# Fitting an antibody around an arginine on a VanZ-like protein

One target arginine sat where both antibody chains met, flanked by aromatic rings and paired with acidic side chains. It belonged to a VanZ-like domain-containing protein from Sphingomonadales, and the binder was an antibody Fv. All structures and shifts in binding described here were computed, and none was measured.

Target sequence: MDWYEIKNWLELSTGLPRDSLHIYAGIGVQLFVALVSRRSLASTVPWLFVVFAAFANEFYDYSVVQAPQNREATYFAESISDIWNTLLLPTLFLVIARFWPNWLTAKPKKRKN

Starting design: VH: DVQLVESGGGLVQPGGSRKLSCAASGFIFSNYFMHWVRQAPEKGLEWVAYISRKGLVKYYADTVKGRFTISRDNPKNTLFLQMTSLRSEDTAMYYCAREGEQNGYYPFAMDVWGAGTTVTVSS VL: DIQLTQSPASLAVSLGQRVTISCRASESLSYNGKDYLQWYQQKPGQPPKLLIYAASNLFSGVPARFSGSGSGTDFSLNIHPVEEDDIAMYFCQQDLNLPLTFGGGTKLEIK

A model of the two together, with the target as the first chain:
Amino acid sequence: MDWYEIKNWLELSTGLPRDSLHIYAGIGVQLFVALVSRRSLASTVPWLFVVFAAFANEFYDYSVVQAPQNREATYFAESISDIWNTLLLPTLFLVIARFWPNWLTAKPKKRKN
Amino acid sequence: DVQLVESGGGLVQPGGSRKLSCAASGFIFSNYFMHWVRQAPEKGLEWVAYISRKGLVKYYADTVKGRFTISRDNPKNTLFLQMTSLRSEDTAMYYCAREGEQNGYYPFAMDVWGAGTTVTVSS
Amino acid sequence: DIQLTQSPASLAVSLGQRVTISCRASESLSYNGKDYLQWYQQKPGQPPKLLIYAASNLFSGVPARFSGSGSGTDFSLNIHPVEEDDIAMYFCQQDLNLPLTFGGGTKLEIK
């Protein structure tokens, strides 16, 4: 079972398109690395693993593509879209956790009844 | 049981418009480039257009550029060809076809075809 | 545009014989060590069916009596032995450059 068969299986079993799977994978890798390394999302380490995973996946896909010349620009555009989908939310979480940490972790204010 | 089923053909007057549909089943539609190919009566095959997997990139034959629009609705597993300013030379059987590559693997060929739908442009 | 010239335009052969259909491209179809040339079969009243991709690779479910050869600009489809089920039009097609183009077709008949 190769990487493309695994991706196809995930798409079929979840009913989620590949773009959605990229979004979940980005967040999932960030959270998993943060948990295992005992780091917060303000640390760059979980985010760097997402960056590495995103580019490694796209580089692997590029290395196995046997596309005709007229498809090369299209595959490049799709790779950029995949990287965008994978990194957008993890980068946002890193930024929020570094510059507005209380926004995510502050307790709700008590209501006076 | 990979299947493509075209619909929406028929008789149209010159200058008219027609929208063809192609319903896909048995495969992950959003992972495939899709094509329209036409064949005039007793004639050879002419490539019309293709659309990338996400619909981000579209290409057209010069004979239809500016008049035809290829599109896809991936959640509904449907490919479309919007035809406008129809001419008598657009009379043909229109096939939708799947490009068989998956994630950049061969064959990069039209491996599944529908049965076609006929568009007749006549006054 | 890349023009594909097929020859012959038609032929009739006896069952069991070898058929060779030629396809010549106006430009090389080679890119990164691959040849982007396909062969299709179209029986009367049916859509085309893929036979050969990348010049020489037999598509799944296609009988082994079909084979493809050639590279660059000169390609051939071979059928041996010819069977009655092989009565059809045969088209070559390139997918190297846009627009995608087909050959004019070759009609195969059985004597």
């Amino acid at each position: 079972m190769d990487w493309y068969e695994i991706k196809n299986w995930l798409e079929l079993s979840t009913g989620l398109p590949r773009d959605s799977l990229h979004i979940y994978a980005g967040i999932g890798v960030q959270l998993f690395v943060a948990l295992v390394s005992r780091r917060s999302l303000a640390s760059t380490v979980p985010w760097l693993f997402v960056v590495f995973a995103a580019f490694a996946n796209e580089f692997y896909d590029y290395s196995v593509v046997q596309a005709p010349q007229n498809r090369e620009a299209t595959y490049f555009a799709e790779s950029i879209s995949d990287i965008w989908n994978t990194l957008l939310l993890p980068t946002l979480f890193l930024v929020i956790a570094r510059f507005w940490p209380n926004w995510l972790t502050a307790k709700p204010k008590k209501r006076k009844n | 049981d990979v299947q493509l089923v075209e619909s929406g053909g028929g008789l149209v007057q010159p200058g008219g418009s027609r929208k063809l549909s192609c319903a896909a089943s048995g495969f992950i539609f959003s992972n495939y480039f899709m094509h329209w190919v036409r064949q005039a009566p007793e004639k050879g095959l002419e490539w019309v257009a293709y659309i990338s997997r996400k619909g981000l990139v579209k290409y057209y034959a010069d004979t239809v550029k500016g008049r035809f629009t290829i599109s896809r609705d991936n959640p509904k597993n449907t490919l479309f060809l919007q035809m406008t300013s129809l001419r008598s030379e657009d009379t043909a059987m229109y096939y939708c076809a799947r490009e068989g590559e998956q994630n950049g693997y061969y064959p990069f060929a039209m491996d599944v075809w529908g049965a076609g739908t006929t568009v007749t442009v006549s006054s | 545009d890349i023009q594909l010239t097929q020859s012959p335009a038609s032929l009739a052969v006896s069952l069991g014989q070898r058929v060779t259909i030629s396809c010549r491209a106006s430009e090389s179809l080679s890119y990164n060590g691959k040849d982007y040339l396909q062969w299709y079969q179209q029986k009367p009243g049916q859509p085309p069916k893929l036979l050969i991709y990348a010049a020489s690779n037999l598509f799944s479910g296609v009988p082994a009596r079909f084979s493809g050869s050639g590279s660059g600009t000169d390609f051939s489809l071979n059928i041996h032995p010819v069977e009655e089920d092989d009565i059809a039009m045969y088209f070559c097609q390139q997918d190297l450059n846009l627009p995608l183009t087909f050959g004019g077709g070759t009609k195969l008949e059985i004597k």

Numbering runs sequentially along each chain, without an antibody scheme. Binder residues carry VH or VL, and all others belong to the target. The arginine was R71, and the starting design served as the first running best.

## The arginine site and its flanks

Trial 1 made VH Y50->I, and the predicted verdict was worse binding. In CDR-H2, the tyrosine had rested against R71, which isoleucine hardly reached. VH F33 also lost its packing on R71, suggesting that the tyrosine helped seat the arginine among its neighbours. The mutation was dropped.

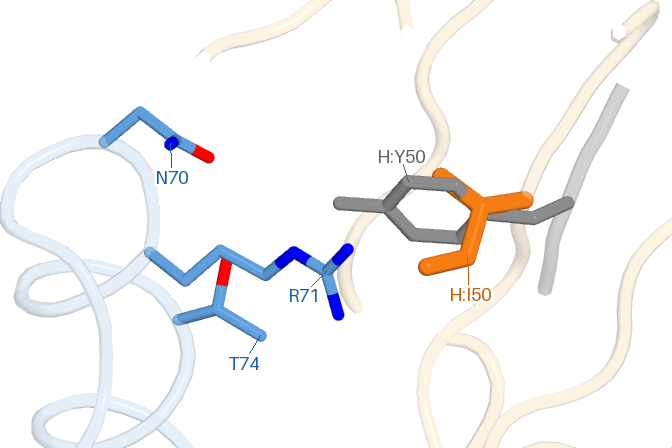
Close-up of VH Y50->I, with the old side chain in gray, the new one in orange and target N70, R71 and T74 in blue. Throughout, dashed lines are the polar contacts of just the one model drawn; the discussion ignores those that don't recur across predictions.

In trial 2, the VH S30->G variant was predicted to bind about as before. The CDR-H1 serine had hydrogen-bonded to E11, whereas glycine made no lasting contact. That bond seemed dispensable, perhaps because VH N31 also held E11. The running best kept its serine.

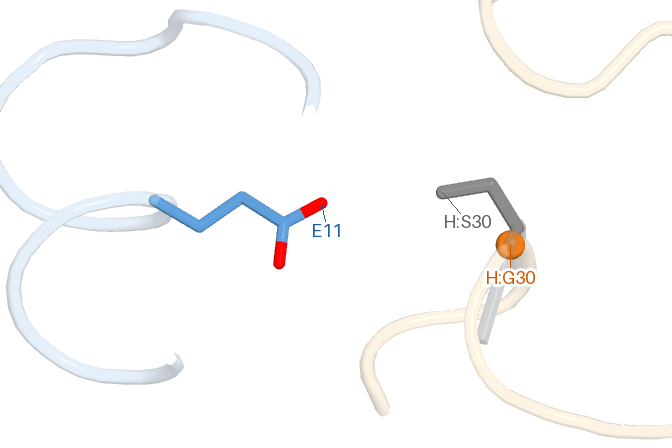
VH S30->G beside target E11.

Trial 3 modelled VH Y50->L + VL Y31->W, which appeared to impair binding. Leucine, like isoleucine, only grazed R71. In CDR-L1, tryptophan kept the tyrosine's contact with P68 but gave up its packing on Q69 and E72 and its hydrogen bond to E72. Either mutation could have been costly, and neither was kept.

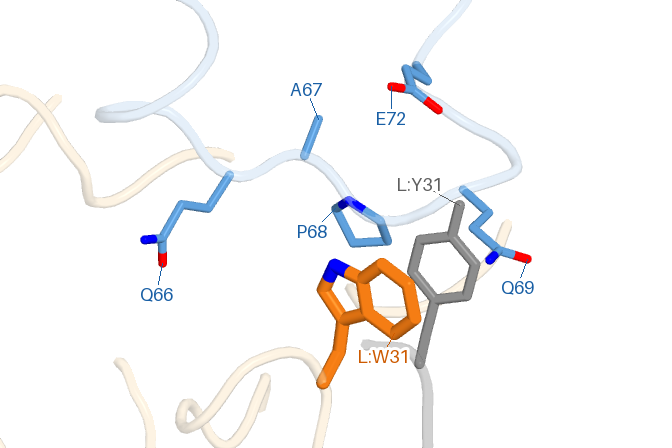
VL Y31->W with target Q66, A67, P68, Q69 and E72.

## CDR-H3 and the charged contacts

For trial 4, VH N103->W + VH G104->L, the computed verdict was weaker binding. In CDR-H3, tryptophan extended the asparagine's contact with Y4 to K7, N8, E11 and R18. Leucine, however, lost the glycine's backbone hydrogen bond to Q66, and VL Y36 lost its bond to the A67 backbone. Broader packing may not have repaid those losses, and the pair was discarded.

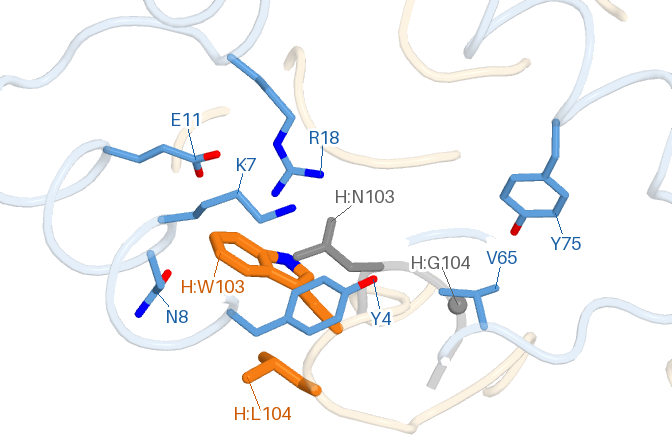
VH N103->W + VH G104->L among target Y4, K7, N8, E11, R18, V65 and Y75.

The variant in trial 5, VL D95->N, was essentially unchanged in predicted binding. This CDR-L3 position lost its salt bridge to R71 and its side-chain hydrogen bond to N70, while its backbone still bonded N70. New hydrogen bonds from VH Y50 to R71 and the N70 backbone may have compensated. The running best stood.

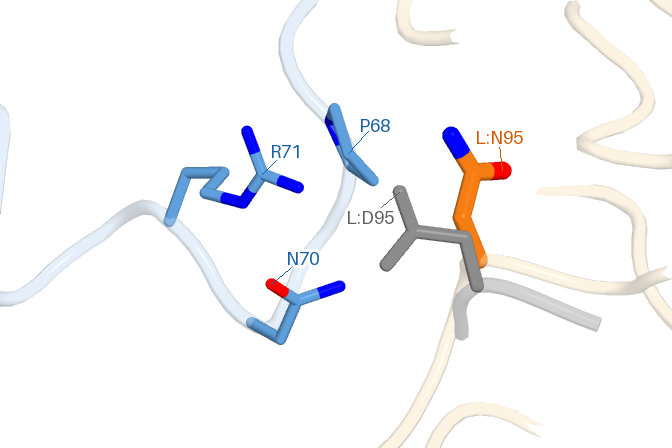
VL D95->N near target P68, N70 and R71.

Modelled in trial 6 was VH H35->Y + VH R53->L, and it seemed to weaken binding. The new CDR-H1 tyrosine hydrogen-bonded to R71, which histidine had scarcely met. In CDR-H2, leucine met E78 through packing and a backbone bond, but lost the arginine's salt bridge there and its contact with Y75. The missing charge was a plausible cause, though not isolated, and both mutations were dropped.

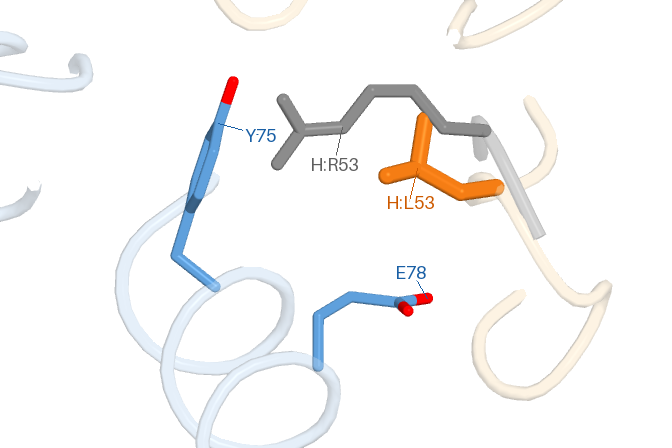
VH R53->L with target Y75 and E78.

Trial 7 introduced VH Y50->N, and predicted binding worsened. The tyrosine that had lain against R71 was gone, and the complex could not be placed reliably enough to read new contacts. Together with the isoleucine result, this suggested that smaller side chains were poor substitutes for the ring. Tyrosine stayed.

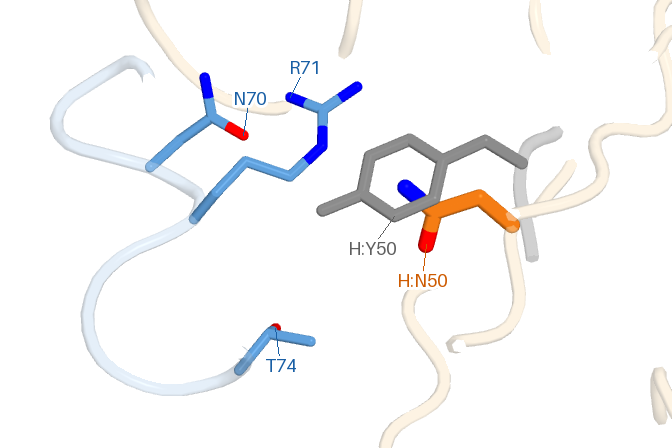
VH Y50->N with target N70, R71 and T74.

In trial 8, the VH Y105->S + VL D95->E variant was expected to bind much like the running best. The CDR-H3 tyrosine had only brushed V64, so serine had little contact to lose. Glutamate preserved the salt bridge to R71 and the backbone bond to N70, though not the side-chain bond to N70. Neither mutation was adopted.

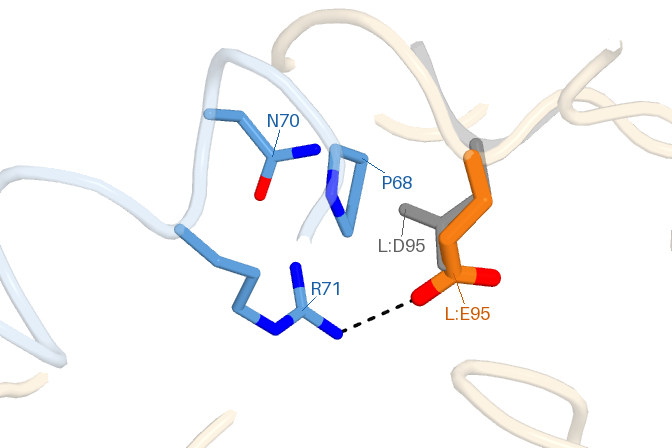
VL D95->E beside target P68, N70 and R71.

## The acidic patch and the CDR3 loops

Trial 9 modelled VH Y50->W + VH K54->I, which appeared to impair binding. The CDR-H2 lysine had formed salt bridges with D19 and D82 and a hydrogen bond with S81, none of which an isoleucine side chain can supply. Tryptophan also put a bulkier ring beside R71. No trustworthy arrangement of the complex emerged, so the cause remained uncertain, and the pair was set aside.

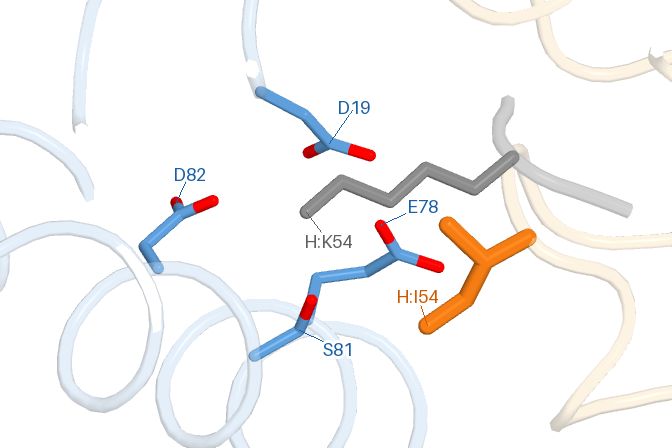
VH K54->I with target D19, E78, S81 and D82.

The prediction for trial 10, VL D95->T + VL L100->I, was poorer binding. Threonine lost the aspartate's bonds to both N70 and R71, while isoleucine merely traded a faint contact with N70 for one with R71. Asparagine and glutamate at VL 95 had each kept a hydrogen bond to N70, so its loss may have mattered, although the second mutation could also have contributed. Both were dropped.

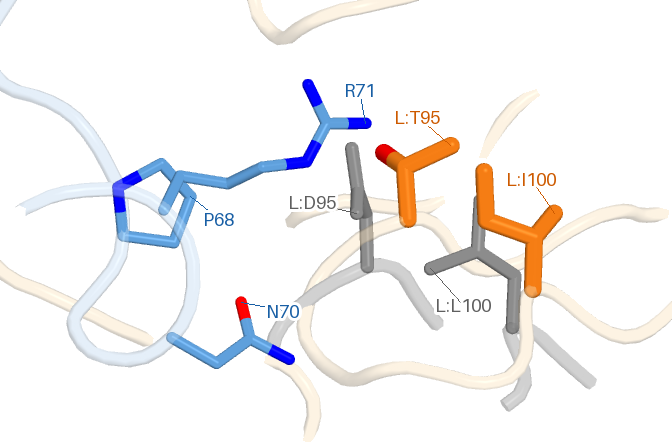
VL D95->T + VL L100->I near target P68, N70 and R71.

In trial 11, the VH Y106->P variant held steady in computed binding. Proline settled against Y4 and V65, whereas tyrosine had only skimmed Q66. Other CDR-H3 residues gained contacts with D2, E5 and N8 but lost those with Y4 and Y75. The exchanges apparently balanced, and the running best was retained.

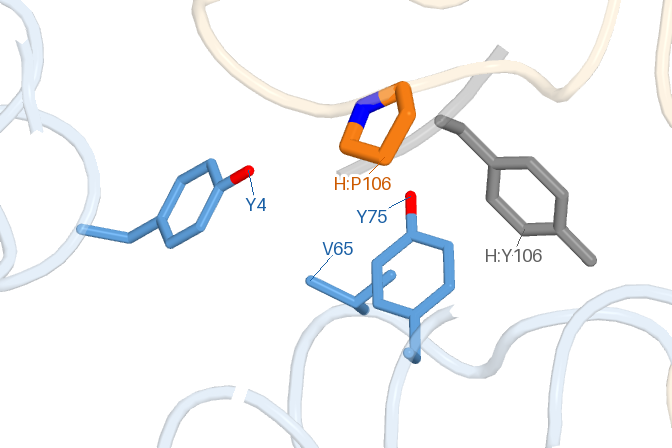
VH Y106->P with target Y4, V65 and Y75, the old binder laid onto the new pose.

## The VL loops along Q66 to R71

Trial 12 modelled VL L98->W, and it appeared to enhance binding. The CDR-L3 leucine had touched N70 alone, whereas tryptophan lay against both N70 and R71 and hydrogen-bonded to the N70 backbone. An indole offers a broad face and an NH donor, which probably suited this polar site. Elsewhere, VH Y50 gained a bond to T74 and VL N97 one to Q69, although some VH contacts with R71 and Y75 lapsed. This became the running best.

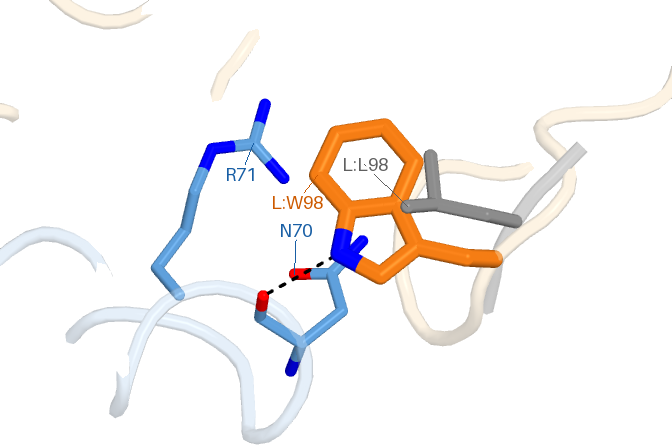
VL L98->W beside target N70 and R71.

For trial 13, VH F33->D + VL L96->N, the predicted verdict was worse binding than the new running best. The CDR-H1 phenylalanine had covered T74 and Y75, while aspartate made only glancing contact with R71 and T74. VH R53 also lost its salt bridge to E78. In CDR-L3, asparagine kept the contact with Q69 and the backbone bond to N70 but left P68. Lost aromatic packing was one plausible explanation, and the pair was rejected.

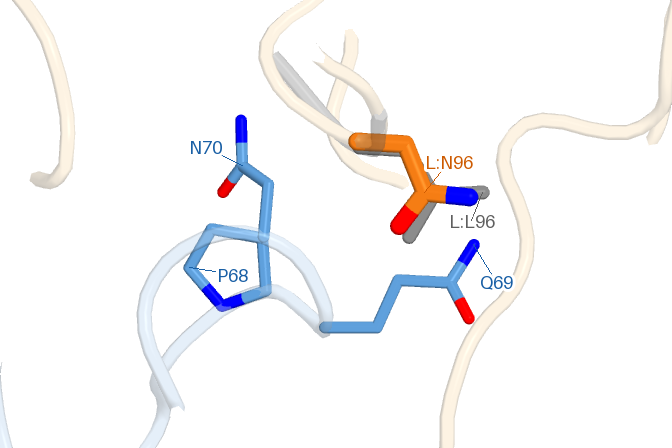
VL L96->N with target P68, Q69 and N70.

In trial 14, the VH G104->Y + VL D95->N variant was improved in predicted binding. The glycine had no persistent target contact in the running best, and tyrosine made none either. Asparagine kept a hydrogen bond to N70 and replaced the R71 salt bridge with a hydrogen bond, while VL Y36 regained its bond to the A67 backbone. These contacts did not clearly explain the gain. VL D95->N alone had been neutral in an earlier background, so neither mutation could take sole credit. Both entered the running best.

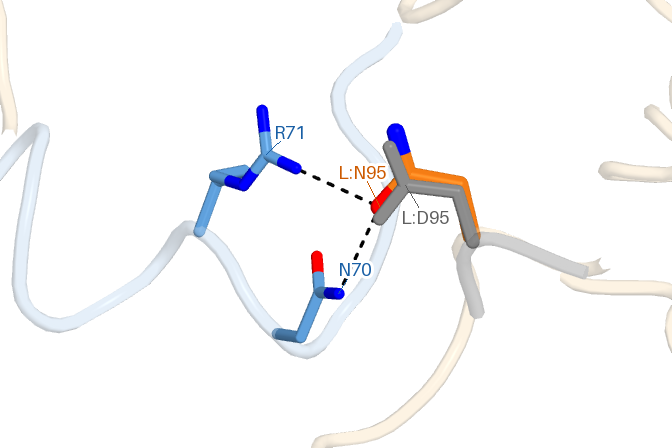
VL D95->N beside target N70 and R71.

Modelled in trial 15 was VL Y36->W, which seemed to leave binding unaffected. The CDR-L1 tyrosine had hydrogen-bonded to the backbone of Q66 and A67. Tryptophan lost those bonds but added Q66 to its packing on A67 and P68, possibly an even trade. VL N95 also exchanged its side-chain bonds for a backbone bond to N70. The tyrosine was retained.

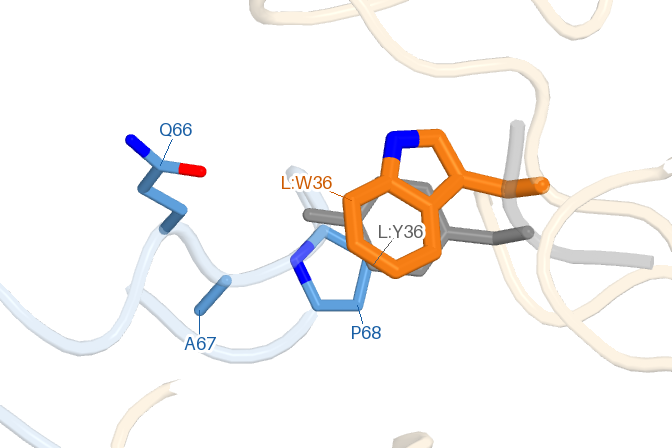
VL Y36->W with target Q66, A67 and P68.

Trial 16 made VL L96->N alone, and the computed verdict was steady binding. Leucine's packing on P68 and Q69 gave way to hydrogen bonds with Q69, and the backbone bond to N70 survived, while VL N97 let go of Q69. The mutation was not adopted. Its neutrality pointed to VH F33->D as the likelier liability in trial 13, although the backgrounds differed.

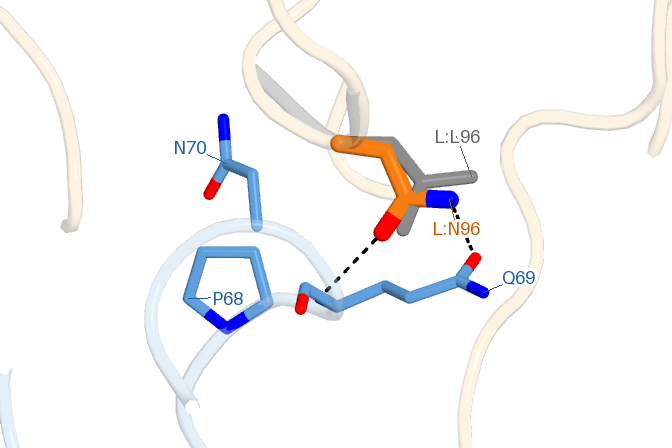
VL L96->N near target P68, Q69 and N70.

## The whole interface

The best design overall came from trial 14 and carried VH G104->Y + VL D95->N + VL L98->W. It was predicted to bind far better than the start, with moderate confidence in its modelled interface.

Final design: VH: DVQLVESGGGLVQPGGSRKLSCAASGFIFSNYFMHWVRQAPEKGLEWVAYISRKGLVKYYADTVKGRFTISRDNPKNTLFLQMTSLRSEDTAMYYCAREGEQNYYYPFAMDVWGAGTTVTVSS VL: DIQLTQSPASLAVSLGQRVTISCRASESLSYNGKDYLQWYQQKPGQPPKLLIYAASNLFSGVPARFSGSGSGTDFSLNIHPVEEDDIAMYFCQQNLNWPLTFGGGTKLEIK

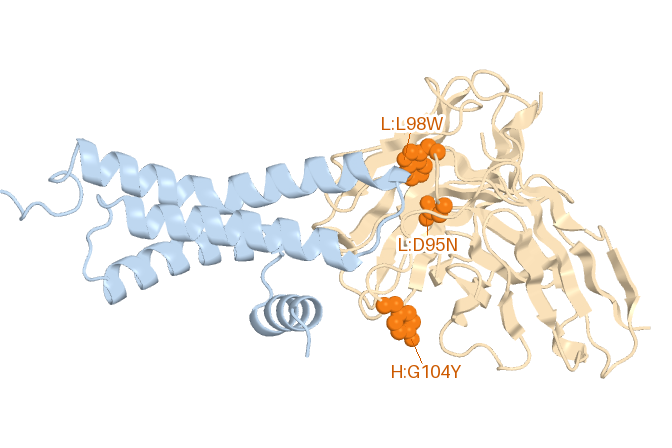
The whole final complex, with the target in pale blue, the binder in pale orange and the side chains that differ from the start as orange spheres.

The predictions favored aromatic side chains around N70 and R71: tryptophan at VL 98, the only mutation to help on its own, and tyrosine at VH 50. VH F108 added packing and VH E99 a salt bridge to R71, though neither was varied. VL 95 accepted aspartate, glutamate or asparagine, suggesting that a hydrogen bond to N70 mattered more than charge. The best design paired that asparagine with tyrosine at VH 104.

On the weaker evidence of paired mutations, the predictions also favored keeping VH F33 over T74 and Y75, VL Y31 beside E72, and positive side chains at VH 53 and VH 54 facing D19, E78 and D82. VH 30, VH 105, VH 106, VL 36 and VL 96 tolerated the substitutions tried without benefit. The moves to avoid were replacing VH Y50, putting hydrophobic residues opposite the acidic patch, and assuming that a larger contact area alone would strengthen predicted binding.